Reading an antibody interface with a Thermotoga Rrf2 regulator

The target, an Rrf2 family transcriptional regulator from Thermotoga: MFGKCQKHVRYALRLLVRLSLENRPMSSSELAEKELITRNFALKVLHYLKRSGLVNSIKGKNGGFVLAKSPDEISFLDVISVFEKDLVIVDCNSRCKNYRACRVKYFWNWLSDYLKDLFSNITIKDIASGTFTFHLEKLS

The starting antibody Fv: VH: EVQLVQSGAEVKKPGSSVKVSCKASGYTFTDRNMHWVRQAPGQGLEWIGEINPKYGEAKYNQKFKDRATLTVDKSTSTAYMELSSLRSEDTAVYYCARKGDQPPARGFGVWGQGTLVTVSS VL: DIQMTQSPSSVSASVGDRVTITCKASQSIFIDLAWYQQKPGKSPKLLIYKAGNLQSGVPSRFSDSGSGTDFTLTISSLQPEDFATYFCQQDLGLPYTFGGGTKVEIK

In silico complex, binder last:
Amino acid sequence: MFGKCQKHVRYALRLLVRLSLENRPMSSSELAEKELITRNFALKVLHYLKRSGLVNSIKGKNGGFVLAKSPDEISFLDVISVFEKDLVIVDCNSRCKNYRACRVKYFWNWLSDYLKDLFSNITIKDIASGTFTFHLEKLS
Amino acid sequence: EVQLVQSGAEVKKPGSSVKVSCKASGYTFTDRNMHWVRQAPGQGLEWIGEINPKYGEAKYNQKFKDRATLTVDKSTSTAYMELSSLRSEDTAVYYCARKGDQPPARGFGVWGQGTLVTVSS
Amino acid sequence: DIQMTQSPSSVSASVGDRVTITCKASQSIFIDLAWYQQKPGKSPKLLIYKAGNLQSGVPSRFSDSGSGTDFTLTISSLQPEDFATYFCQQDLGLPYTFGGGTKVEIK
């Protein structure tokens, strides 16, 4: 569904949720062990997350990686945007041959806006606590 | 009620340093990053940096990285912004700010009253 | 850095007028945009966050639209207390950046 970036998004989410639940600095080795991935892959994902301002590294004996901000400040859309420039399912614009007459463009545009809104309201805190289904009730 | 109360106005000479304080109340100080923003007279707003008060880790706008230092004192729920090697163009109102409480926490929903720093020879 | 271009720089308007302010980002910021109101000598006040979300206590005459790079703030019926300077801010990435401001003045 998210193409080649699905693995990075999936493990970014797992690492962020782990950091939220543990609520302490964690080394790349410890994170890799707990998420059952290589240390090199964990570091790669953590590097993207750090560049994007979602995690920080703490130096020293009791250091490691931490969330850069509270888990309720980090949305699922934020995590996706680390690896994806835009969340567009179908690009319905004036370049489409049948753009003016295309009745399905309203469905795709609506679905894209709906998903962006949904993902922007689901936080790492919601995912970590299992309360993300609250946002489905806001869809009616 | 969440409040951010800043230290008073300061007049400084070029080449000196200033340290502005921001005392937080009405929330758990370690639950939100503290941000610093400045506004030169008649100008727009410029983000200086942020600090995570739980771990004391700061991030800076590259423009200020060599001169700005953000710190916290958890025991007094107070954040500090120090700017060194002051120049006349550093004359501005300096604000502390915090993100709002609505999930997801976005936008600066809480601001200090501002601290005027004047740099003059 | 993401540049935020705000227009117009000023607007002269009367009470009851509809006022529209535009903000353009140099790259897509999805919906991570905030709008602020600032009166002389006061700190900024958050109006709208995450494009379309009205901050608690802000009158419903304030609204915004847009996503990606092009955003607008609308005041549907200008009130005397709305004469101020308005700023947009991208809230997606560091450094956070602000538009240059739009001063709304009484005609």

The site includes a nonpolar patch (P25, I58, V66), an acidic stretch (D72, E73, D78) and a helix carrying D117, S120 and N121. Antibody residues are marked HC (heavy chain) or LC (light chain), unmarked residues are the target's, and numbering is sequential along each chain. All structures and binding effects here come from computation, not measurement. Each round is compared with the parent sequence, the best design so far.

Problem 1. HC N33 hydrogen-bonds to the A68 backbone and rests against K69. How does HC N33W fare against the parent sequence?

Solution. It is predicted to fare far worse and is dropped. No reliable binding pose emerges, perhaps because tryptophan is too bulky this close to the target's backbone.

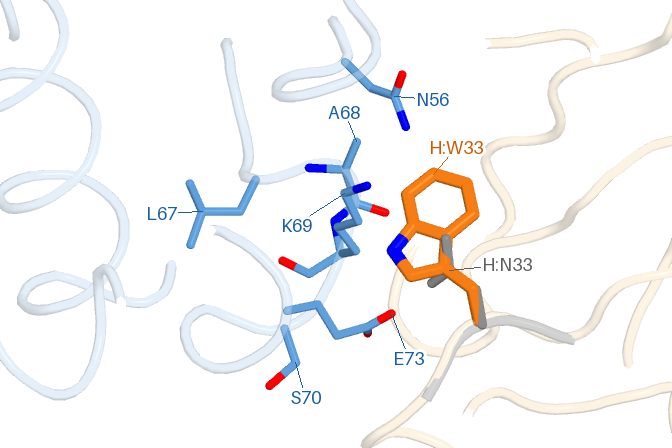
HC N33W overlaid on the parent pose near A68 and K69, with the old side chain gray, the new one orange and target residues blue. Each close-up shows one of several predicted models, with close polar atoms joined by dashes; a bond that most other predictions lack is treated as absent in the text.

Problem 2. HC Y55 covers P25, I58 and V66, while HC A105 touches E73 and shares a backbone hydrogen bond with D72. True or false: HC Y55V + HC A105K strengthens binding.

Solution. False; predicted binding gets far weaker. The variant cannot be placed with confidence, and either substitution could be responsible.

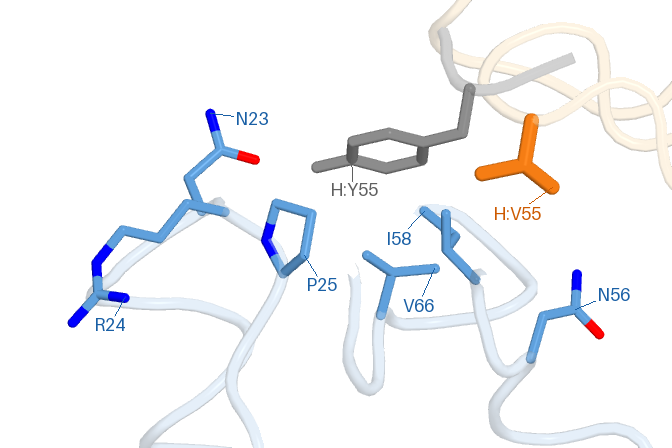
HC Y55V beside P25, I58 and V66.

Problem 3. HC K99 only grazes E73, as LC L92 does S81. Would HC K99Y + LC L92R be a step backward?

Solution. No, it is a predicted step forward, and both substitutions join the parent sequence. HC Y99 lies against E73, which also gains a salt bridge from HC R32, while LC R92 still only grazes S81. A closer fit around E73 may explain the gain, though neither substitution is tested alone.

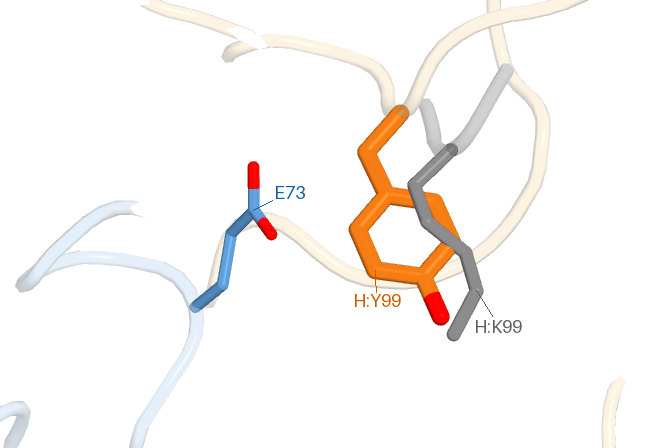
HC K99Y beside E73.

Problem 4. HC Y99 now touches E73, and HC A105 sits against D72 with its backbone bond intact. Judge HC Y99P + HC A105P: does binding drop?

Solution. Yes, computed binding drops steeply, with no dependable pose. Proline restricts the backbone and lacks an amide hydrogen, so either substitution could distort CDR-H3.

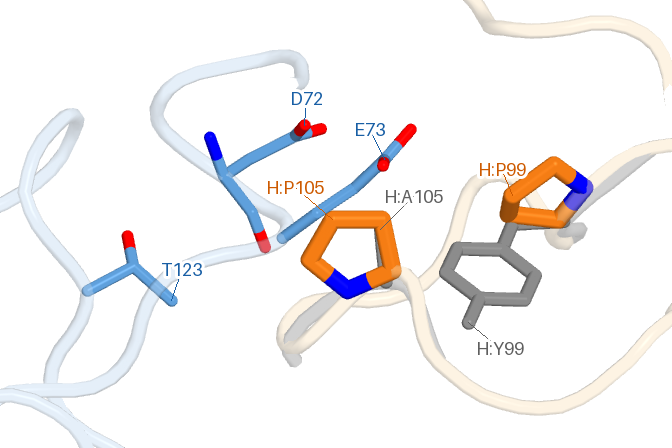
HC Y99P + HC A105P overlaid on the parent pose near D72 and E73.

Problem 5. HC N52 lightly brushes L67 and A68. How does HC N52E fare?

Solution. Far worse, by prediction. The modelled complex is uncertain, but a longer, charged side chain may not fit here.

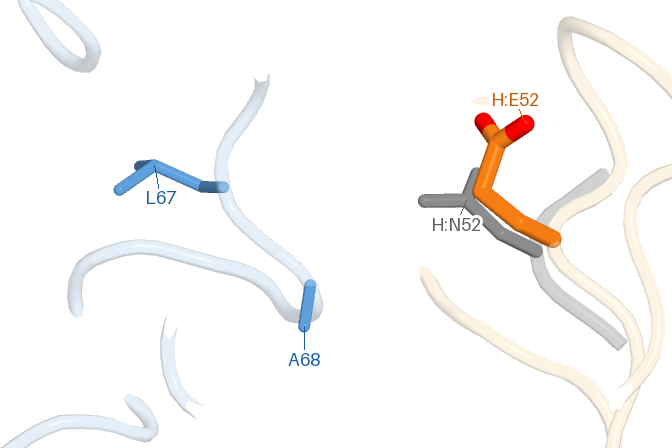
HC N52E overlaid on the parent pose near L67 and A68.

Problem 6. HC A105 nestles against D72, bonded backbone to backbone. True or false: HC A105L alone strengthens binding.

Solution. False; binding is expected to be far weaker, and no clear pose is found. The close approach of the backbones probably leaves room for only a small side chain.

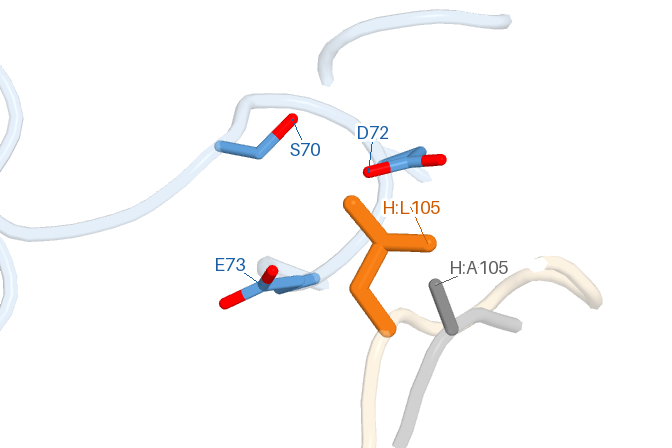
HC A105L overlaid on the parent pose near S70, D72 and E73.

Problem 7. HC P104 leans on N121, next to the contact between HC A105 and D72. Would HC P104R + HC A105R be a step backward?

Solution. Yes, predicted binding worsens greatly, without a trustworthy pose. Arginines might seem suited to an acidic surface, but crowding or the loss of proline's rigidity may outweigh their charge.

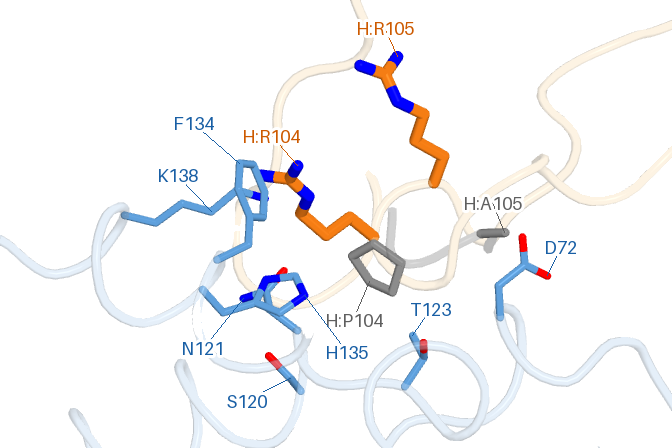
HC P104R + HC A105R overlaid on the parent pose near D72, S120 and N121.

Problem 8. HC Y55 contacts P25 and V66, and HC R106 forms a salt bridge with D78 while lying near the like-charged K69. Judge HC Y55D + HC R106I: does binding drop?

Solution. Yes, it is predicted to drop sharply. The pose is unresolved; losing the aromatic packing, the salt bridge or both is a plausible cause.

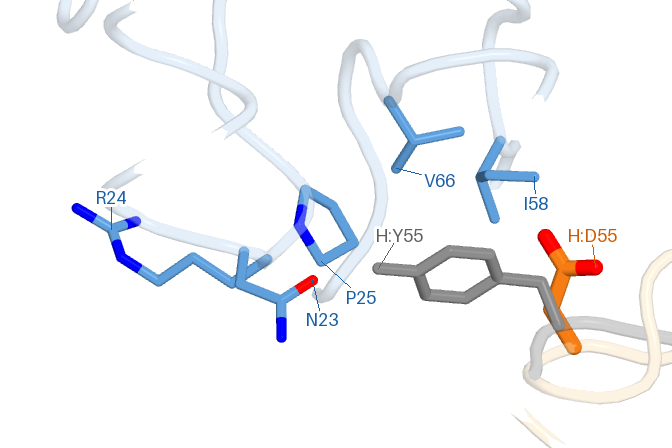
HC Y55D overlaid on the parent pose near P25, I58 and V66.

Problem 9. LC I31 makes nonpolar contact with L77. How does LC I31K compare with the parent sequence?

Solution. It is predicted to fare better and is carried forward. LC K31 forms a salt bridge with D117, which is probably worth more than the contact it replaces.

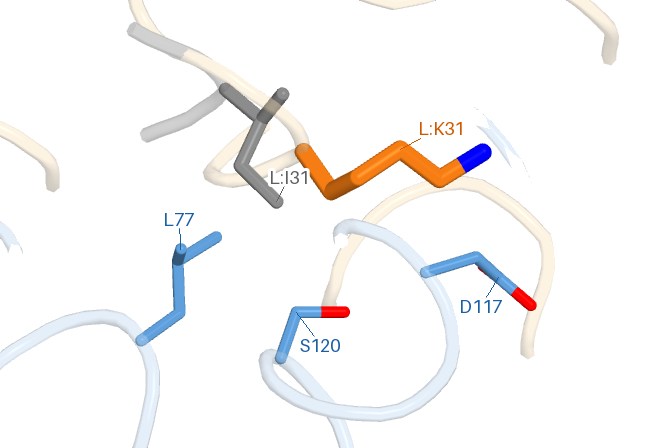
LC I31K with L77, D117 and S120.

Problem 10. HC N52 skims L67 and A68, and HC E57 lies against I58. True or false: HC N52T + HC E57V strengthens binding.

Solution. True, predicted binding improves, and both enter the parent sequence. HC T52 just reaches N56 and A68, and HC V57 just reaches N56 and I58. These faint contacts do not explain the gain.

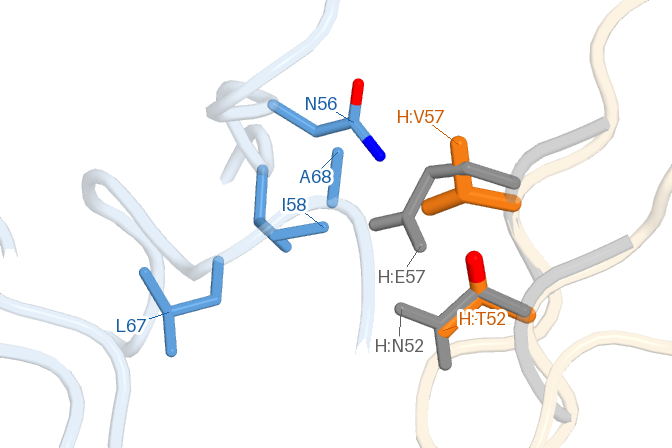
HC N52T + HC E57V with N56, I58, L67 and A68.

Problem 11. HC Y55 spans P25, I58 and V66, and LC N53 hydrogen-bonds to N121. Would HC Y55D + LC N53T be a step backward?

Solution. Yes, modelled binding worsens greatly. HC D55 hydrogen-bonds to N56 and retains I58 and V66 but loses P25, while LC T53 has no stable contact. The pose shifts, and HC Y99 and HC P104 lose their packing. A charge on the nonpolar patch and the missing N121 bond may both contribute.

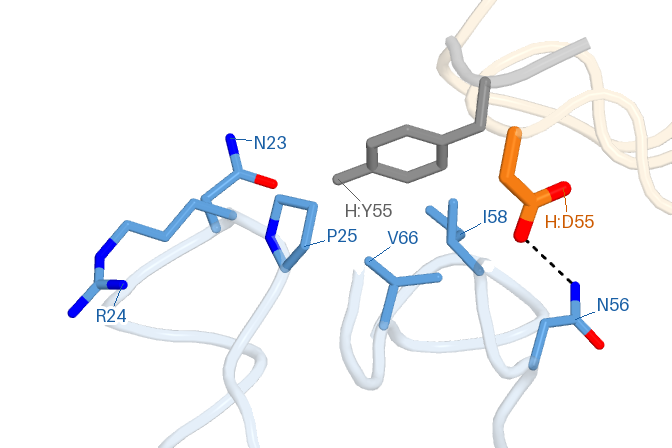
HC Y55D with P25, N56, I58 and V66.

Problem 12. LC F30 rests on S81 and K85. Judge LC F30Q: does binding drop?

Solution. Yes, predicted binding drops. LC Q30 hydrogen-bonds to S81 and the K85 backbone, but the salt bridge from LC K31 to D117 disappears, along with some CDR-H3 packing. The new bonds apparently do not repay those losses.

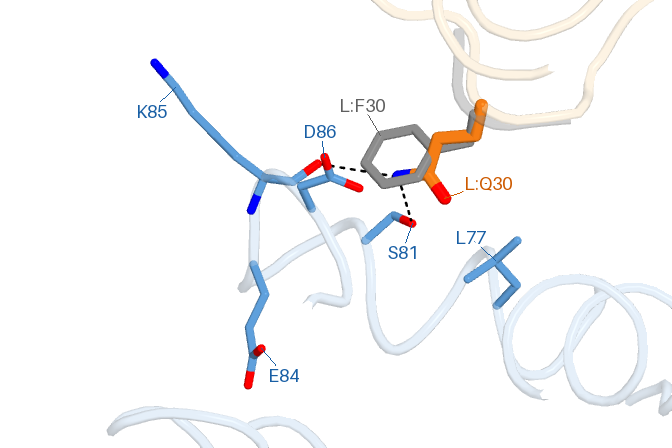
LC F30Q with S81, K85 and D86.

Problem 13. HC Y55 occupies the nonpolar patch, and LC Y96 scarcely meets K69. How does HC Y55F + LC Y96W fare?

Solution. It fares worse in the prediction. HC F55 keeps P25, I58 and V66, while LC W96 has no lasting contact. HC K54 and HC R106 lose bonds to the N23 and E73 backbones, respectively. That may explain the decline, but it cannot be pinned on either substitution.

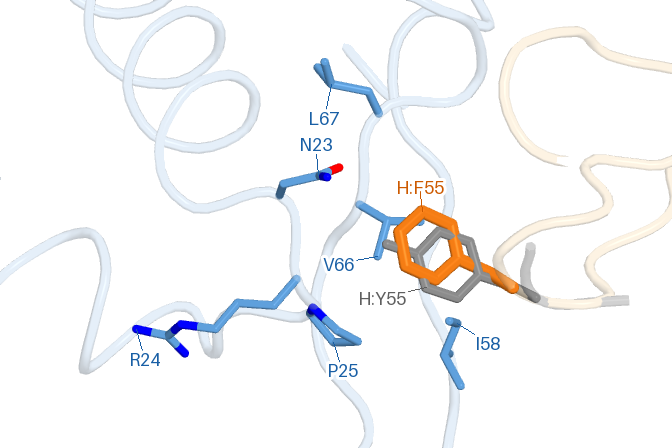
HC Y55F with P25, I58 and V66.

Problem 14. HC Y55 touches P25, I58 and V66, and LC F30 touches S81 and K85. True or false: HC Y55N + LC F30W strengthens binding.

Solution. False; computed binding gets far weaker. HC N55 retains only I58, LC W30 moves to L77, K116 and S120, and E73 loses its contacts with HC R32 and HC Y99. The uncovered patch and the relocated ring could both play a part.

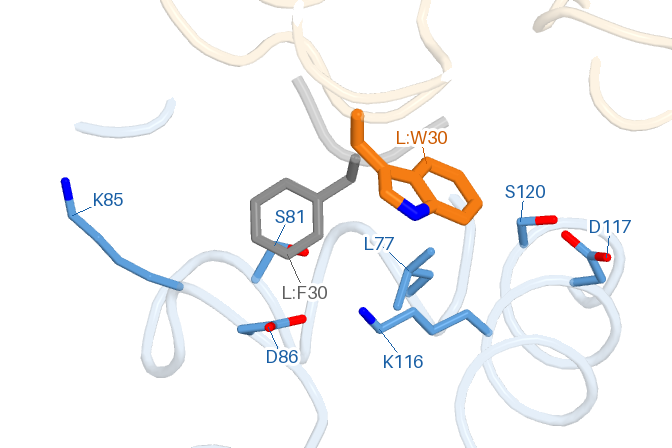
LC F30W with L77, S81, K85, K116 and S120.

Problem 15. HC K54 hydrogen-bonds to the side chain and backbone of N23. LC K50 hydrogen-bonds to S75, pairs with D78 and touches S120. Would HC K54R + LC K50N be a step backward?

Solution. Yes, binding is expected to worsen. HC R54 keeps only the side-chain bond, and LC N50 bonds only to the S120 backbone. The lost D78 salt bridge is a likely factor, though this round does not isolate it.

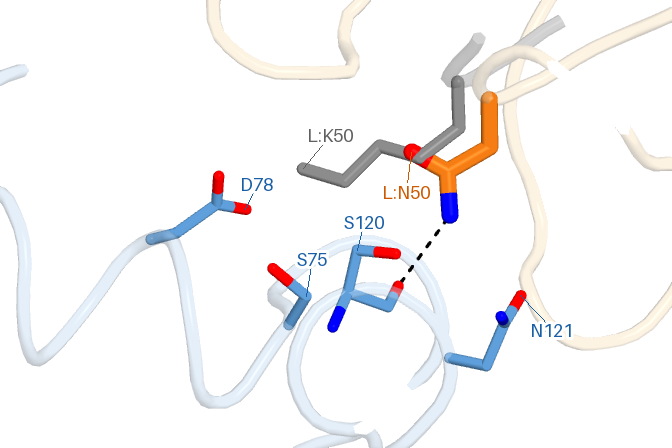
LC K50N with S75, D78 and S120.

Problem 16. HC R32 forms salt bridges with D72 and E73. Judge HC R32Y: does binding drop?

Solution. Yes, the predicted drop is large. HC Y32 lies against S70 and D72 and hydrogen-bonds to D72, but a neutral ring seems a poor substitute for a positive charge beside these acids.

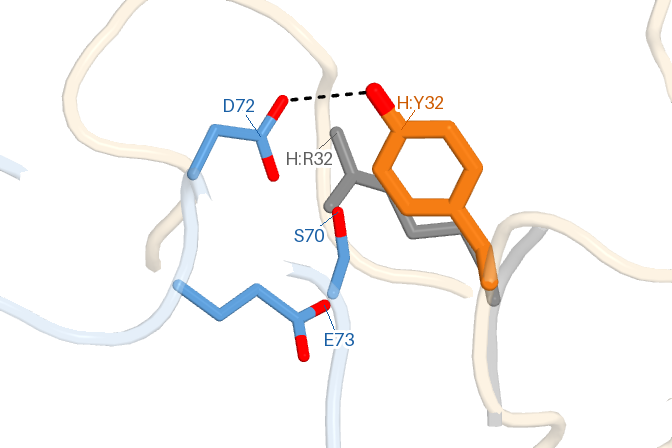
HC R32Y with S70, D72 and E73.

The best design carries HC N52T + HC E57V + HC K99Y + LC I31K + LC L92R. It is predicted to bind far better than the start, with a confidently modelled interface.

Its sequence: VH: EVQLVQSGAEVKKPGSSVKVSCKASGYTFTDRNMHWVRQAPGQGLEWIGEITPKYGVAKYNQKFKDRATLTVDKSTSTAYMELSSLRSEDTAVYYCARYGDQPPARGFGVWGQGTLVTVSS VL: DIQMTQSPSSVSASVGDRVTITCKASQSIFKDLAWYQQKPGKSPKLLIYKAGNLQSGVPSRFSDSGSGTDFTLTISSLQPEDFATYFCQQDRGLPYTFGGGTKVEIK

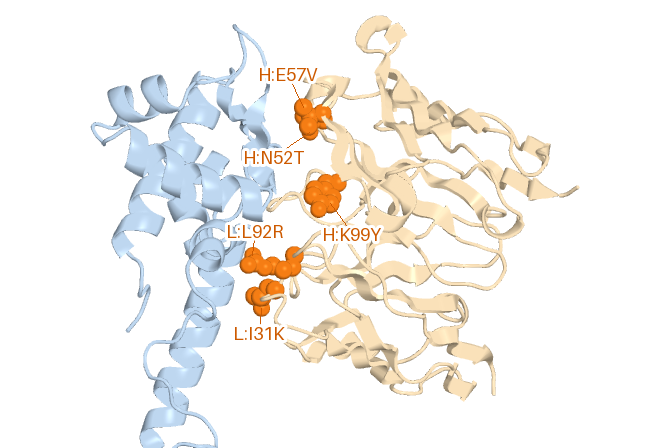
The whole final complex, with the target pale blue, the antibody pale orange and side chains that differ from the start as orange spheres.

The predictions favor positive side chains placed against the target's acids: HC R32 at D72 and E73, HC R106 and LC K50 at D78, and LC K31 at D117. They favor aromatic rings at HC Y55, over the nonpolar patch, and at LC F30, against S81 and K85. Near the target's backbone they prefer compact residues, namely HC N33, HC T52 and HC A105. HC Y99, against E73, and LC R92, which hydrogen-bonds to S81 in the final model, are supported only as a pair, as are HC T52 and HC V57.

The predictions argue against bulk at HC 33 or HC 105, glutamate at HC 52 and prolines introduced together at HC 99 and HC 105. They also disfavor trading the charge of HC R32 or the ring of LC F30 for new hydrogen bonds.